The target is a SnoaL-like domain-containing protein, or possibly one domain of it.

Target sequence: MTAKELVKDFYKSNAFLDSKLLDIYMHADVSLDWNSSKGFIQMNKEEMVKIIDQMSKAYHSSRIYITHLLEDNNKITVRYNHYVKTIENPREEMILANFMVIWEIKDEKLYRGFQMSQLS

Starting nanobody, numbered sequentially along the chain: QVQLVESGGGLVQAGGSLRLSCAASGSISNMIEVGWYRQAPGKQREVVATSLFGYFTFYADSVKGRFTISRDNDKNTVDLQMNNLKPEDTADYYCRAVRGSPRGSSTDYWGQGTQVTVSS

Here is the predicted structure of the unmutated complex.
């Protein structure tokens, strides 16, 4: 599986609502640096599990729309839109945010992410 | 349409505590952001504390360690526990909620505010 294929498969997976899937994609020592409109967030794997578990309680569905997927060696850049439907209003899809992320791959896993988002 | 109503403001001595509450007329579970802002006389409105995606929290440096934001999706409330209050915390405090839409626009909801006065 190429680095580009690995990243694409992760964003197409149900991992955003099912934390058990993280071990398929994430390096044990993964970190994500995220500059949001409200501030800087840094997450390791344990924190990702907690966030996904919380998302699964709020959202019925999660849909990633990849607009761009670019590769340079072991760095993969993804620009994507993240849409959800809440359990409370399952007929209404809303956008969480638009994202751009650079992933560095190690041992065929996602190892270091550098993410920015807008609309939050 | 969501309306936000703040309560809990008042006069308190320095070192004291207050708990502000923001009651929403509708669901807050599908808001991408809920939070508290404040405006002191003659100053610009500033962020105090926000909750992003229901689980990331951000605090202004001046309030870190003293203020705690919390949300209750069952009651549709967002609370701000303010401890160790200082005269410089004197301001009008406003609740804000932000809803995203499928087309990427957002809708801001603001409360009318509640006054907090901290005497020395």
């Amino acid at each position: 599986m190429t680095a580009k294929e690995l990243v694409k498969d992760f964003y197409k997976s149900n991992a955003f609502l099912d934390s058990k899937l993280l071990d398929i994609y994430m390096h044990a020592d993964v970190s994500l640096d995220w500059n949001s409109s409200k501030g800087f967030i840094q997450m390791n794997k344990e924190e990702m599990v907690k966030i996904i578990d919380q998302m699964s309680k709020a959202y019925h569905s999660s849909r990633i729309y990849i607009t761009h997927l670019l590769e340079d060696n072991n760095k993969i850049t993804v620009r994507y839109n993240h849409y959800v439907k809440t359990i409370e209003n399952p007929r209404e899809e809303m956008i969480l945010a638009n994202f751009m992320v650079i992933w560095e791959i190690k041992d065929e896993k996602l190892y270091r992410g550098f993410q920015m988002s807008q609309l939050s | 349409q969501v309306q936000l109503v703040e309560s809990g403001g008042g006069l308190v001595q320095a070192g004291g505590s207050l708990r502000l509450s923001c009651a929403a007329s509708g669901s807050i579970s599908n808001m991408i952001e809920v939070g508290w802002y404040r405006q002191a006389p003659g100053k610009q409105r500033e962020v105090v504390a926000t909750s992003l995606f229901g689980y990331f929290t951000f605090y202004a440096d001046s309030v870190k360690g003293r203020f705690t934001i919390s949300r209750d999706n069952d009651k549709n409330t967002v609370d701000l526990q303010m401890n160790n209050l200082k005269p410089e915390d004197t301001a009008d405090y406003y609740c804000r909620a932000v809803r995203g839409s499928p087309r990427g626009s957002s809708t801001d909801y603001w409360g009318q505010g509640t006054q907090v006065t901290v005497s020395s």

Every structure and every statement about binding here comes from computation, not measurement.

## Variant 1: N30T/E33Q

In the binder's CDR1, Asn30 rests against the target's Thr86, and Glu33 forms a salt bridge with the target's Lys38. With N30T/E33Q, predicted affinity falls far below that of the starting sequence, which remains the parent. No reliable binding mode emerges. A neutral glutamine cannot form the salt bridge, which is a plausible cause, but the two replacements cannot be judged separately.

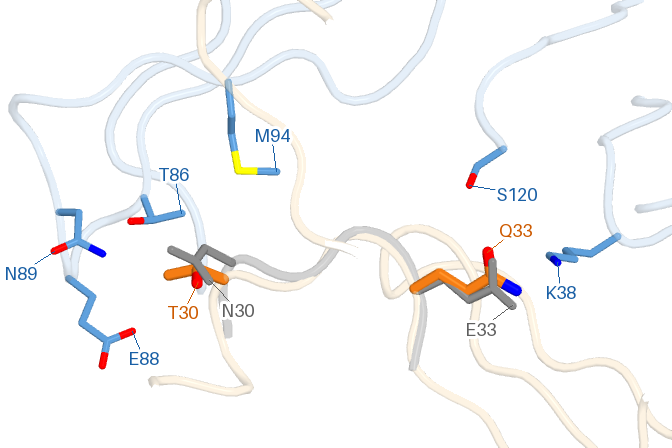
N30T/E33Q laid onto the earlier design's pose near Lys38 and Thr86, with old side chains gray, new ones orange and target residues blue. Each close-up shows one of several predicted models, with close polar atoms joined by dashes; the text counts only contacts that most of the models share.

## Variant 2: G104Y

Gly104 in CDR3 only grazes the target's Ile95 and Leu119. Under G104Y, predicted binding is much worse, and the replacement is dropped. The complex again has no dependable arrangement. The loop may need glycine's flexibility, or there may be no room for a ring.

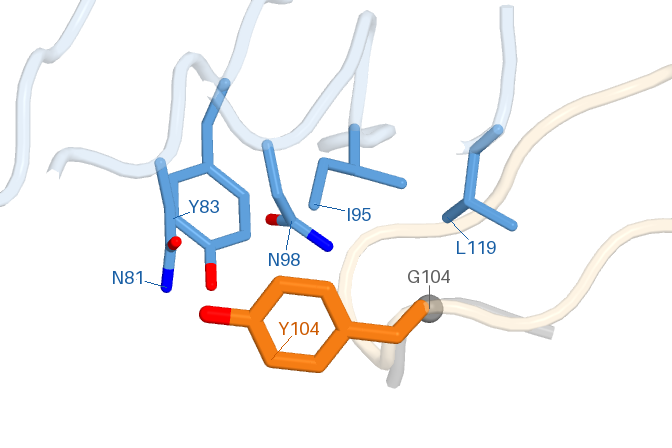
G104Y laid onto the earlier design's pose, near the target's Tyr83, Ile95 and Leu119.

## Variant 3: N30Q/G100T

Asn30 lies against the target's Thr86, while Gly100 in CDR3 brushes the target's Met94 and Ile95. N30Q/G100T is predicted to outperform the parent sequence and takes its place.

Gln30 hydrogen-bonds to Thr86, and Thr100 both packs against Ile95 and hydrogen-bonds to its backbone. The binder's Ile32, Leu52 and Phe53 also gain contacts with the target's Met94, Trp34 and Phe99, respectively. Threonine seems suited to an exposed strand, offering a hydroxyl for the backbone and a methyl for the side chain, although this variant cannot divide the credit.

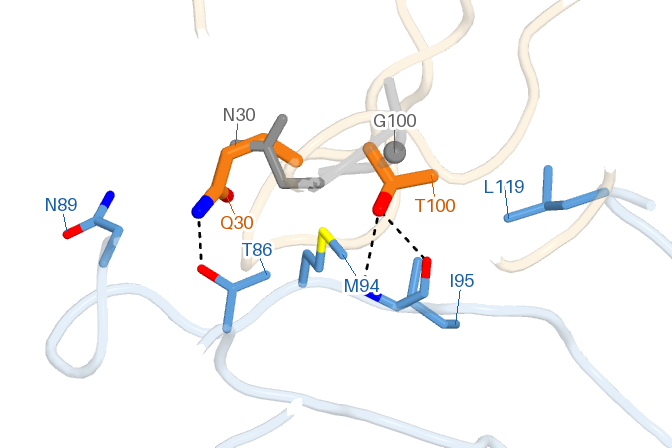
N30Q/G100T with the target's Thr86, Met94 and Ile95.

## Variant 4: S29P

Ser29 in CDR1 hydrogen-bonds to the target's Glu88. The predicted verdict on S29P is steady binding, and the parent sequence stays. Proline leans against Glu88 instead, and the binder's Gln30 loses its bond to the target's Thr86. Either both bonds contribute little or the new packing offsets their loss.

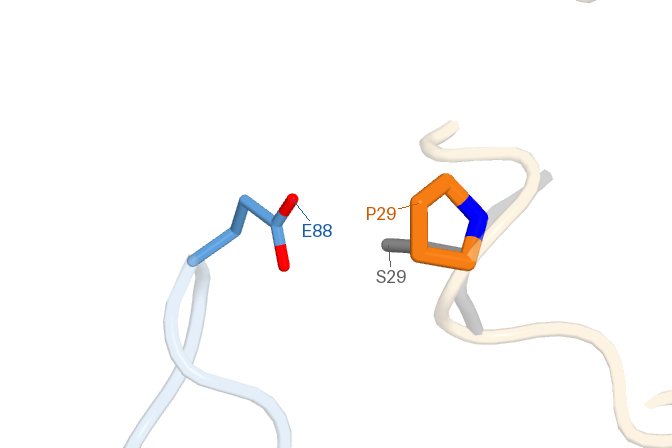
S29P beside the target's Glu88.

## Variant 5: S101V

Ser101 in CDR3 makes only glancing contact with the target's Ile95. With S101V, the modelled association seems to deteriorate, so serine is kept. Valine is no more engaged, while in CDR2, Leu52 loses the target's Trp34 and Phe53 loses its Phe99. The local contacts do not explain these distant losses.

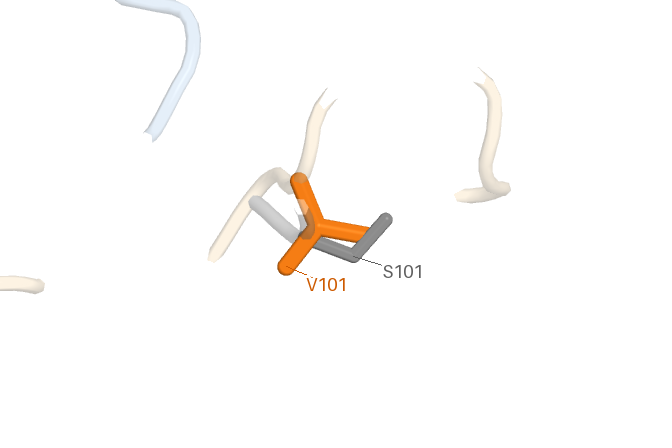
S101V, with no target residue close enough to be drawn.

## Variant 6: Y55F/F58Y

In CDR2, Tyr55 lies on the target's helical residues Ile51 and Gln54, and Phe58 covers its Lys38, Gly39 and Ile41. Predicted affinity for Y55F/F58Y is diminished, and neither replacement is kept.

Phe55 additionally reaches the target's Met55. Tyr58 touches Lys38 and hydrogen-bonds to its backbone, but leaves Gly39 and Ile41. The binder's Phe53 trades the target's Phe99 for Ala97, and packing is lost between binder Glu33 and target Lys38, and between binder Leu52 and target Trp34. The new hydrogen bond may not repay the lost packing, though either replacement could be responsible.

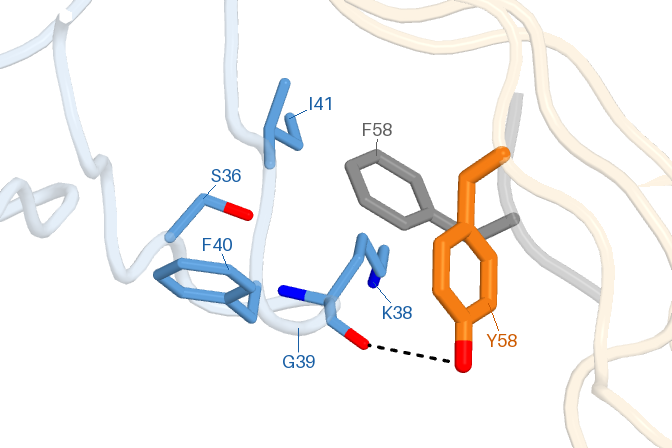
F58Y with the target's Lys38, Gly39 and Ile41.

## Variant 7: L52F

Leu52 in CDR2 nestles against the target's Trp34 and Ser120. Under L52F, binding is predicted to be worse, so leucine stays. The ring contacts the target's Lys38 instead of either former partner, and the binder's Gln30 loses its bond to the target's Thr86. This spot probably needs leucine's shape as well as its hydrophobicity.

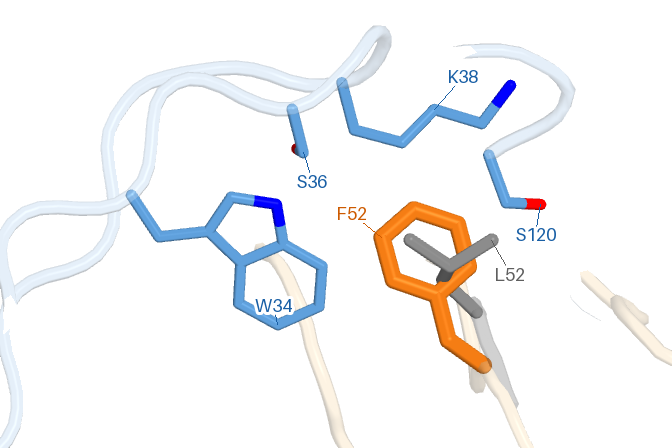
L52F among the target's Trp34, Lys38 and Ser120.

## Variant 8: S27I

Ser27 in CDR1 has no consistent target contact in the parent sequence. S27I is predicted to roughly match the parent and is not adopted. Isoleucine touches the target's Glu88, while the bond from binder Gln30 to target Thr86 disappears. A nonpolar group probably gains little beside a charged loop residue.

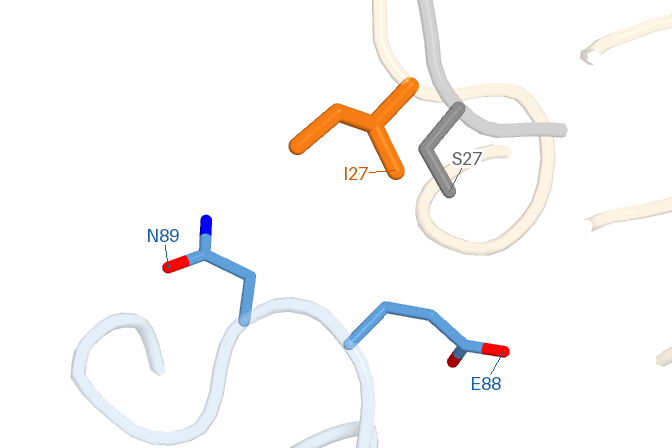
S27I near the target's Glu88 and Asn89.

## Variant 9: L52Q/F58I

Leu52 contacts the target's Trp34 and Ser120, and Phe58 spans its Lys38, Gly39 and Ile41. The verdict on L52Q/F58I is greatly worsened predicted binding, and the pair is discarded.

Gln52 only skims the target's Leu96, and Ile58 retains just Lys38. The binder's Phe53 leaves the target's Trp34 and Phe99 for Tyr59. Its Pro102 gains a backbone hydrogen bond to the target's Tyr83, while Gln30 loses its bond to Thr86. Together, a polar residue at 52 and a smaller one at 58 appear to unsettle CDR2's hydrophobic packing.

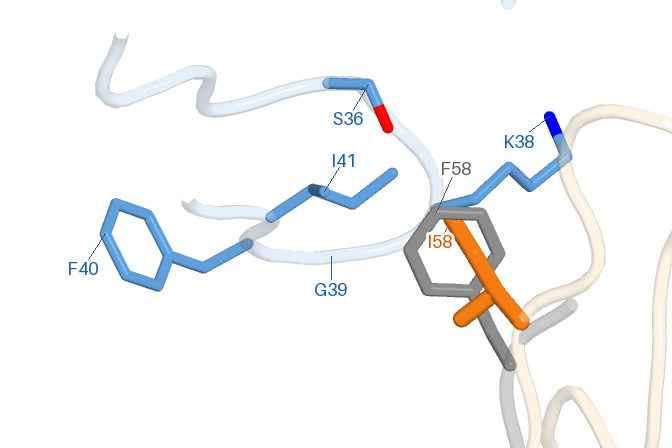
F58I with the target's Lys38, Gly39 and Ile41.

## Variant 10: T100V

Thr100 packs against the target's Ile95 and hydrogen-bonds to its backbone. With T100V, the predicted association weakens, so threonine stays. Valine preserves the packing but cannot make the bond, and the link from binder Gln30 to target Thr86 also goes. Because valine is nearly threonine's shape, the comparison points to the hydroxyl as the useful feature.

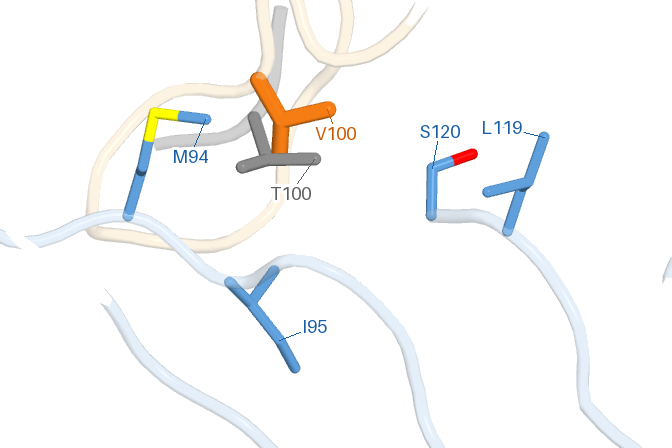
T100V beside the target's Met94 and Ile95.

## Variant 11: F53Y

Phe53 in CDR2 sits among the target's Trp34, Leu96, Phe99 and Ser120. F53Y retains about the same predicted affinity, and the parent sequence is unchanged. Tyrosine gives up Phe99, keeps the other partners and hydrogen-bonds to the Leu96 backbone. Elsewhere, the binder's Gln30 loses its bond to the target's Thr86, and Leu52 parts from Trp34. The new bond may roughly balance these losses.

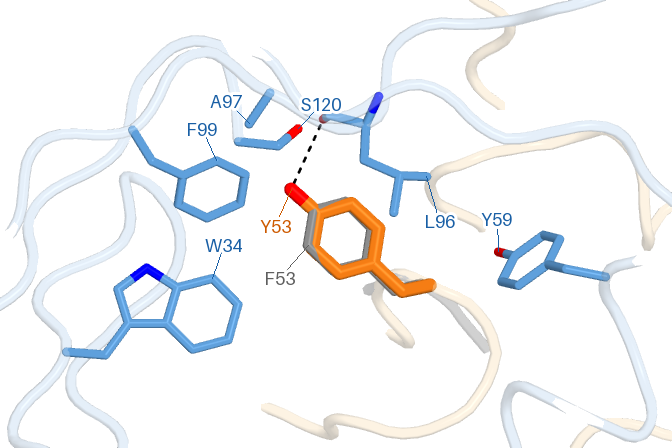
F53Y among the target's Trp34, Leu96, Phe99 and Ser120.

## Variant 12: T100L

The parent's Thr100 engages both the side chain and the backbone of the target's Ile95. Under T100L, computed binding is worse, and the replacement is dropped. Leucine touches Ile95 without a hydrogen bond, and the binder's Ile32, Leu52 and Phe53 lose the contacts they gained in variant 3. As with valine, nonpolar packing seems a poor substitute for the hydroxyl.

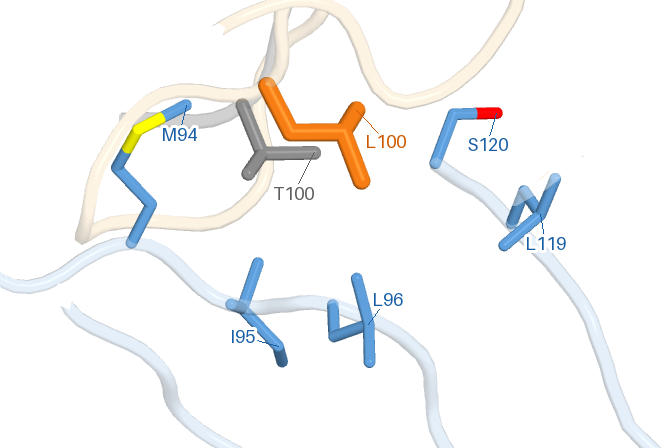
T100L near the target's Met94, Ile95 and Leu96.

## Variant 13: S29G

Ser29 offers its hydrogen bond to the target's Glu88. S29G is predicted to stand about level with the parent sequence, which is retained. Glycine scarcely reaches the target's Thr86 and Glu88, and the binder's Gln30 again loses its bond to Thr86. With little packing to compensate, this suggests that both bonds are dispensable.

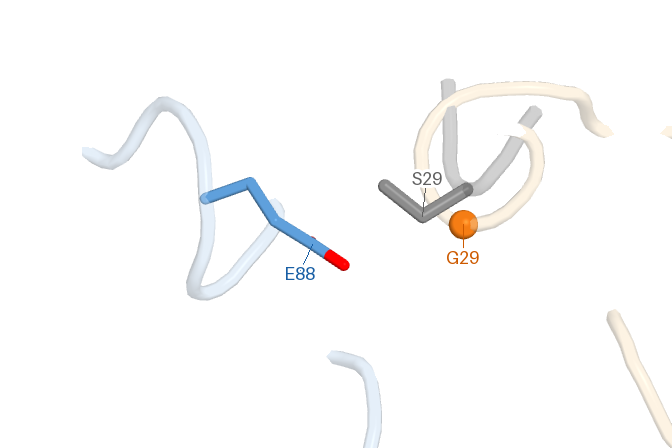
S29G beside the target's Glu88.

## Variant 14: F58Y/P102F

Phe58 lies across the target's Lys38, Gly39 and Ile41, while Pro102 in CDR3 lightly touches its Tyr83 and Glu93. For F58Y/P102F, the predicted verdict is far weaker binding, and neither replacement is kept. No trustworthy pose is found. Removing proline may loosen CDR3, but both variants containing Tyr58 fare poorly, and neither tests it alone.

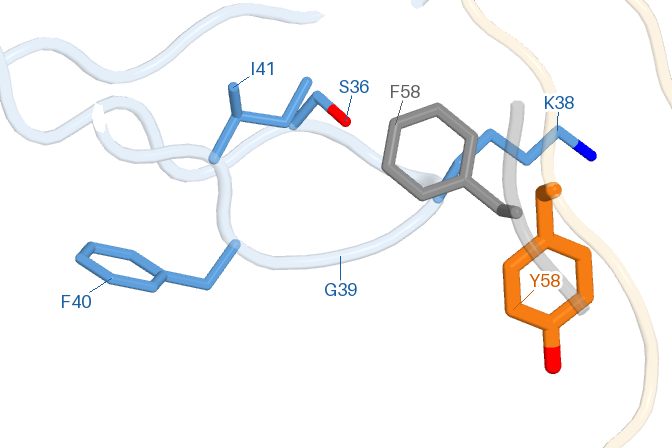
F58Y near the target's Lys38, Gly39 and Ile41.

## Variant 15: Y55I

Tyr55 rests on the target's helix at Ile51 and Gln54. With Y55I, the modelled association seems to improve, and this variant becomes the parent sequence.

Ile55 keeps both partners and adds the target's Met55. In CDR1, Ser27 and Ser29 gain hydrogen bonds to the target's Asn89 and Gln30 gains one to its Glu92, while Ile32 loses its Met94 contact. Phe55 also reached Met55 in variant 6, so that contact does not guarantee a gain. The compact, branched side chain may fit the helix better and let the whole binder settle differently.

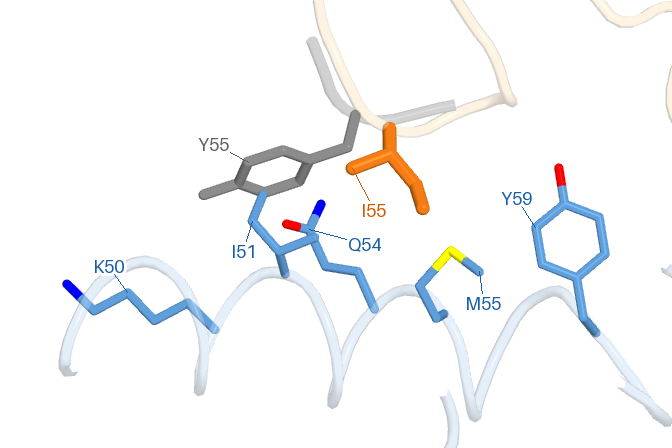
Y55I against the target's Ile51, Gln54 and Met55.

## Variant 16: S29A

Ser29 now touches the target's Thr86 and Glu88 and hydrogen-bonds to its Asn89. Predicted affinity is essentially retained with S29A, and the parent sequence stays. Alanine keeps only the Glu88 contact, while the binder's Ile32 regains the target's Met94. As with proline and glycine, the serine hydroxyl appears optional.

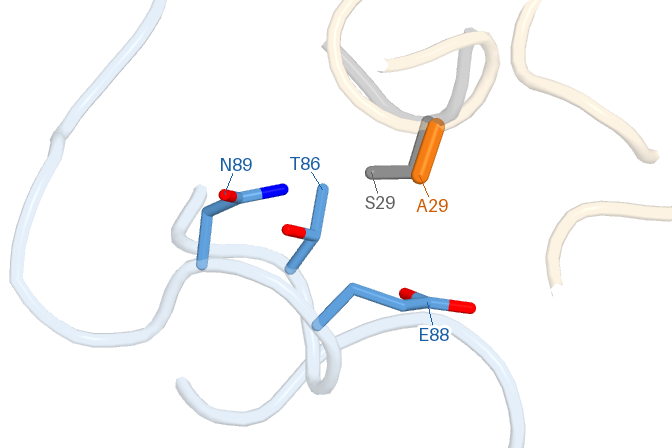
S29A near the target's Thr86, Glu88 and Asn89.

## Variant 17: F53I

Phe53 contacts the target's Trp34, Leu96, Phe99 and Ser120, and has a backbone hydrogen bond with its Tyr59. Under F53I, binding is expected to be worse, so phenylalanine stays.

Isoleucine keeps the bond but packs only against Leu96. The binder's Ile32 regains the target's Met94, but Ser27 and Ser29 lose their bonds to its Asn89, and framework Asn73 loses one to its Glu88. Since tyrosine was tolerated, this site probably needs an aromatic ring's breadth.

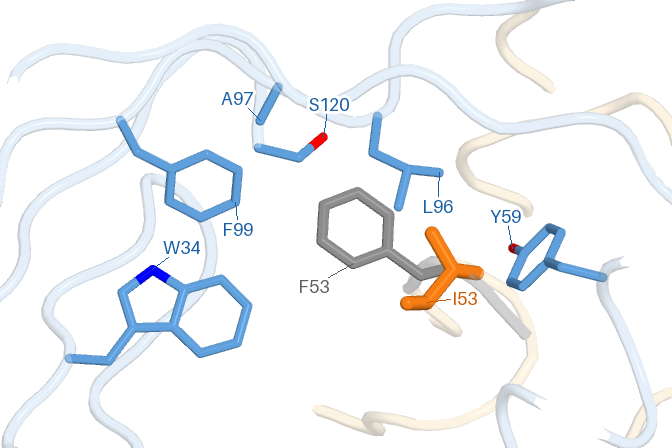
F53I among the target's Trp34, Tyr59, Leu96 and Phe99.

## Variant 18: I32F/F53V

Ile32 in CDR1 packs against the target's Leu96, which Phe53 also contacts along with Trp34, Phe99 and Ser120. I32F/F53V is predicted to underperform the parent sequence by a wide margin and is discarded.

Phe32 moves to the target's Leu119, which the binder's Thr100 now touches too. Val53 keeps only Leu96, without the backbone bond to the target's Tyr59. The binder's Ser27 and Ser29 lose their bonds to the target's Asn89, and Glu33 no longer packs against its Lys38. Losing the ring at 53 probably hurts again, but Phe32 may share responsibility.

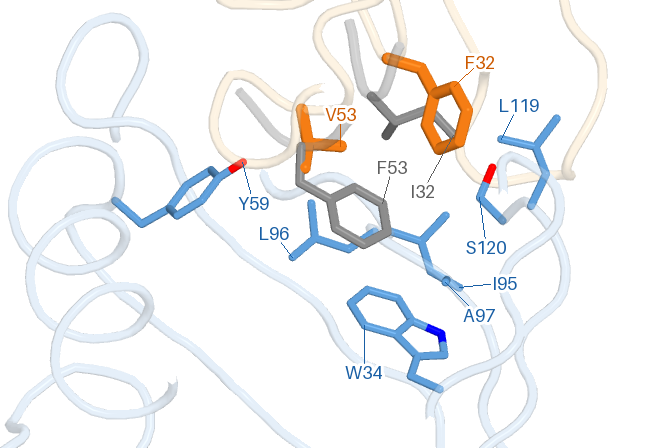
I32F/F53V near the target's Trp34, Leu96 and Leu119.

## What this target wants

The best design carries N30Q/Y55I/G100T. It has a confidently modelled interface and is predicted to bind far better than the starting nanobody.

Final sequence: QVQLVESGGGLVQAGGSLRLSCAASGSISQMIEVGWYRQAPGKQREVVATSLFGIFTFYADSVKGRFTISRDNDKNTVDLQMNNLKPEDTADYYCRAVRTSPRGSSTDYWGQGTQVTVSS

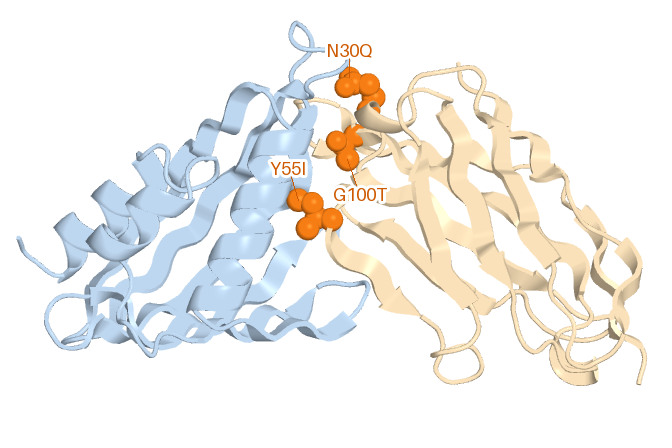
The final complex, with the target pale blue, the binder pale orange and side chains that differ from the start as orange spheres.

The predictions favor a hydrophobic CDR2: leucine at 52 against the target's Trp34, an aromatic ring at 53 between its Trp34 and Leu96, and isoleucine at 55 on its helix. The binder's Phe56, never varied, covers the target's Trp34, Ile41, Met43 and Ile51. Phenylalanine looks the safest choice at 58, although its alternatives appear only in pairs.

In CDR3, they favor threonine at 100, hydrogen-bonded to the target's Ile95 backbone. The design also has salt bridges from binder Glu33 to target Lys38 and from binder Arg99 to target Glu92, neither tested alone. Binder positions 27 and 29 appear tolerant, with no gain from the replacements tried.

The predictions argue against an aliphatic residue at binder position 53, a ring at 52, a purely nonpolar side chain at 100, and valine at 101 or tyrosine at 104, where the original residues scarcely meet the target.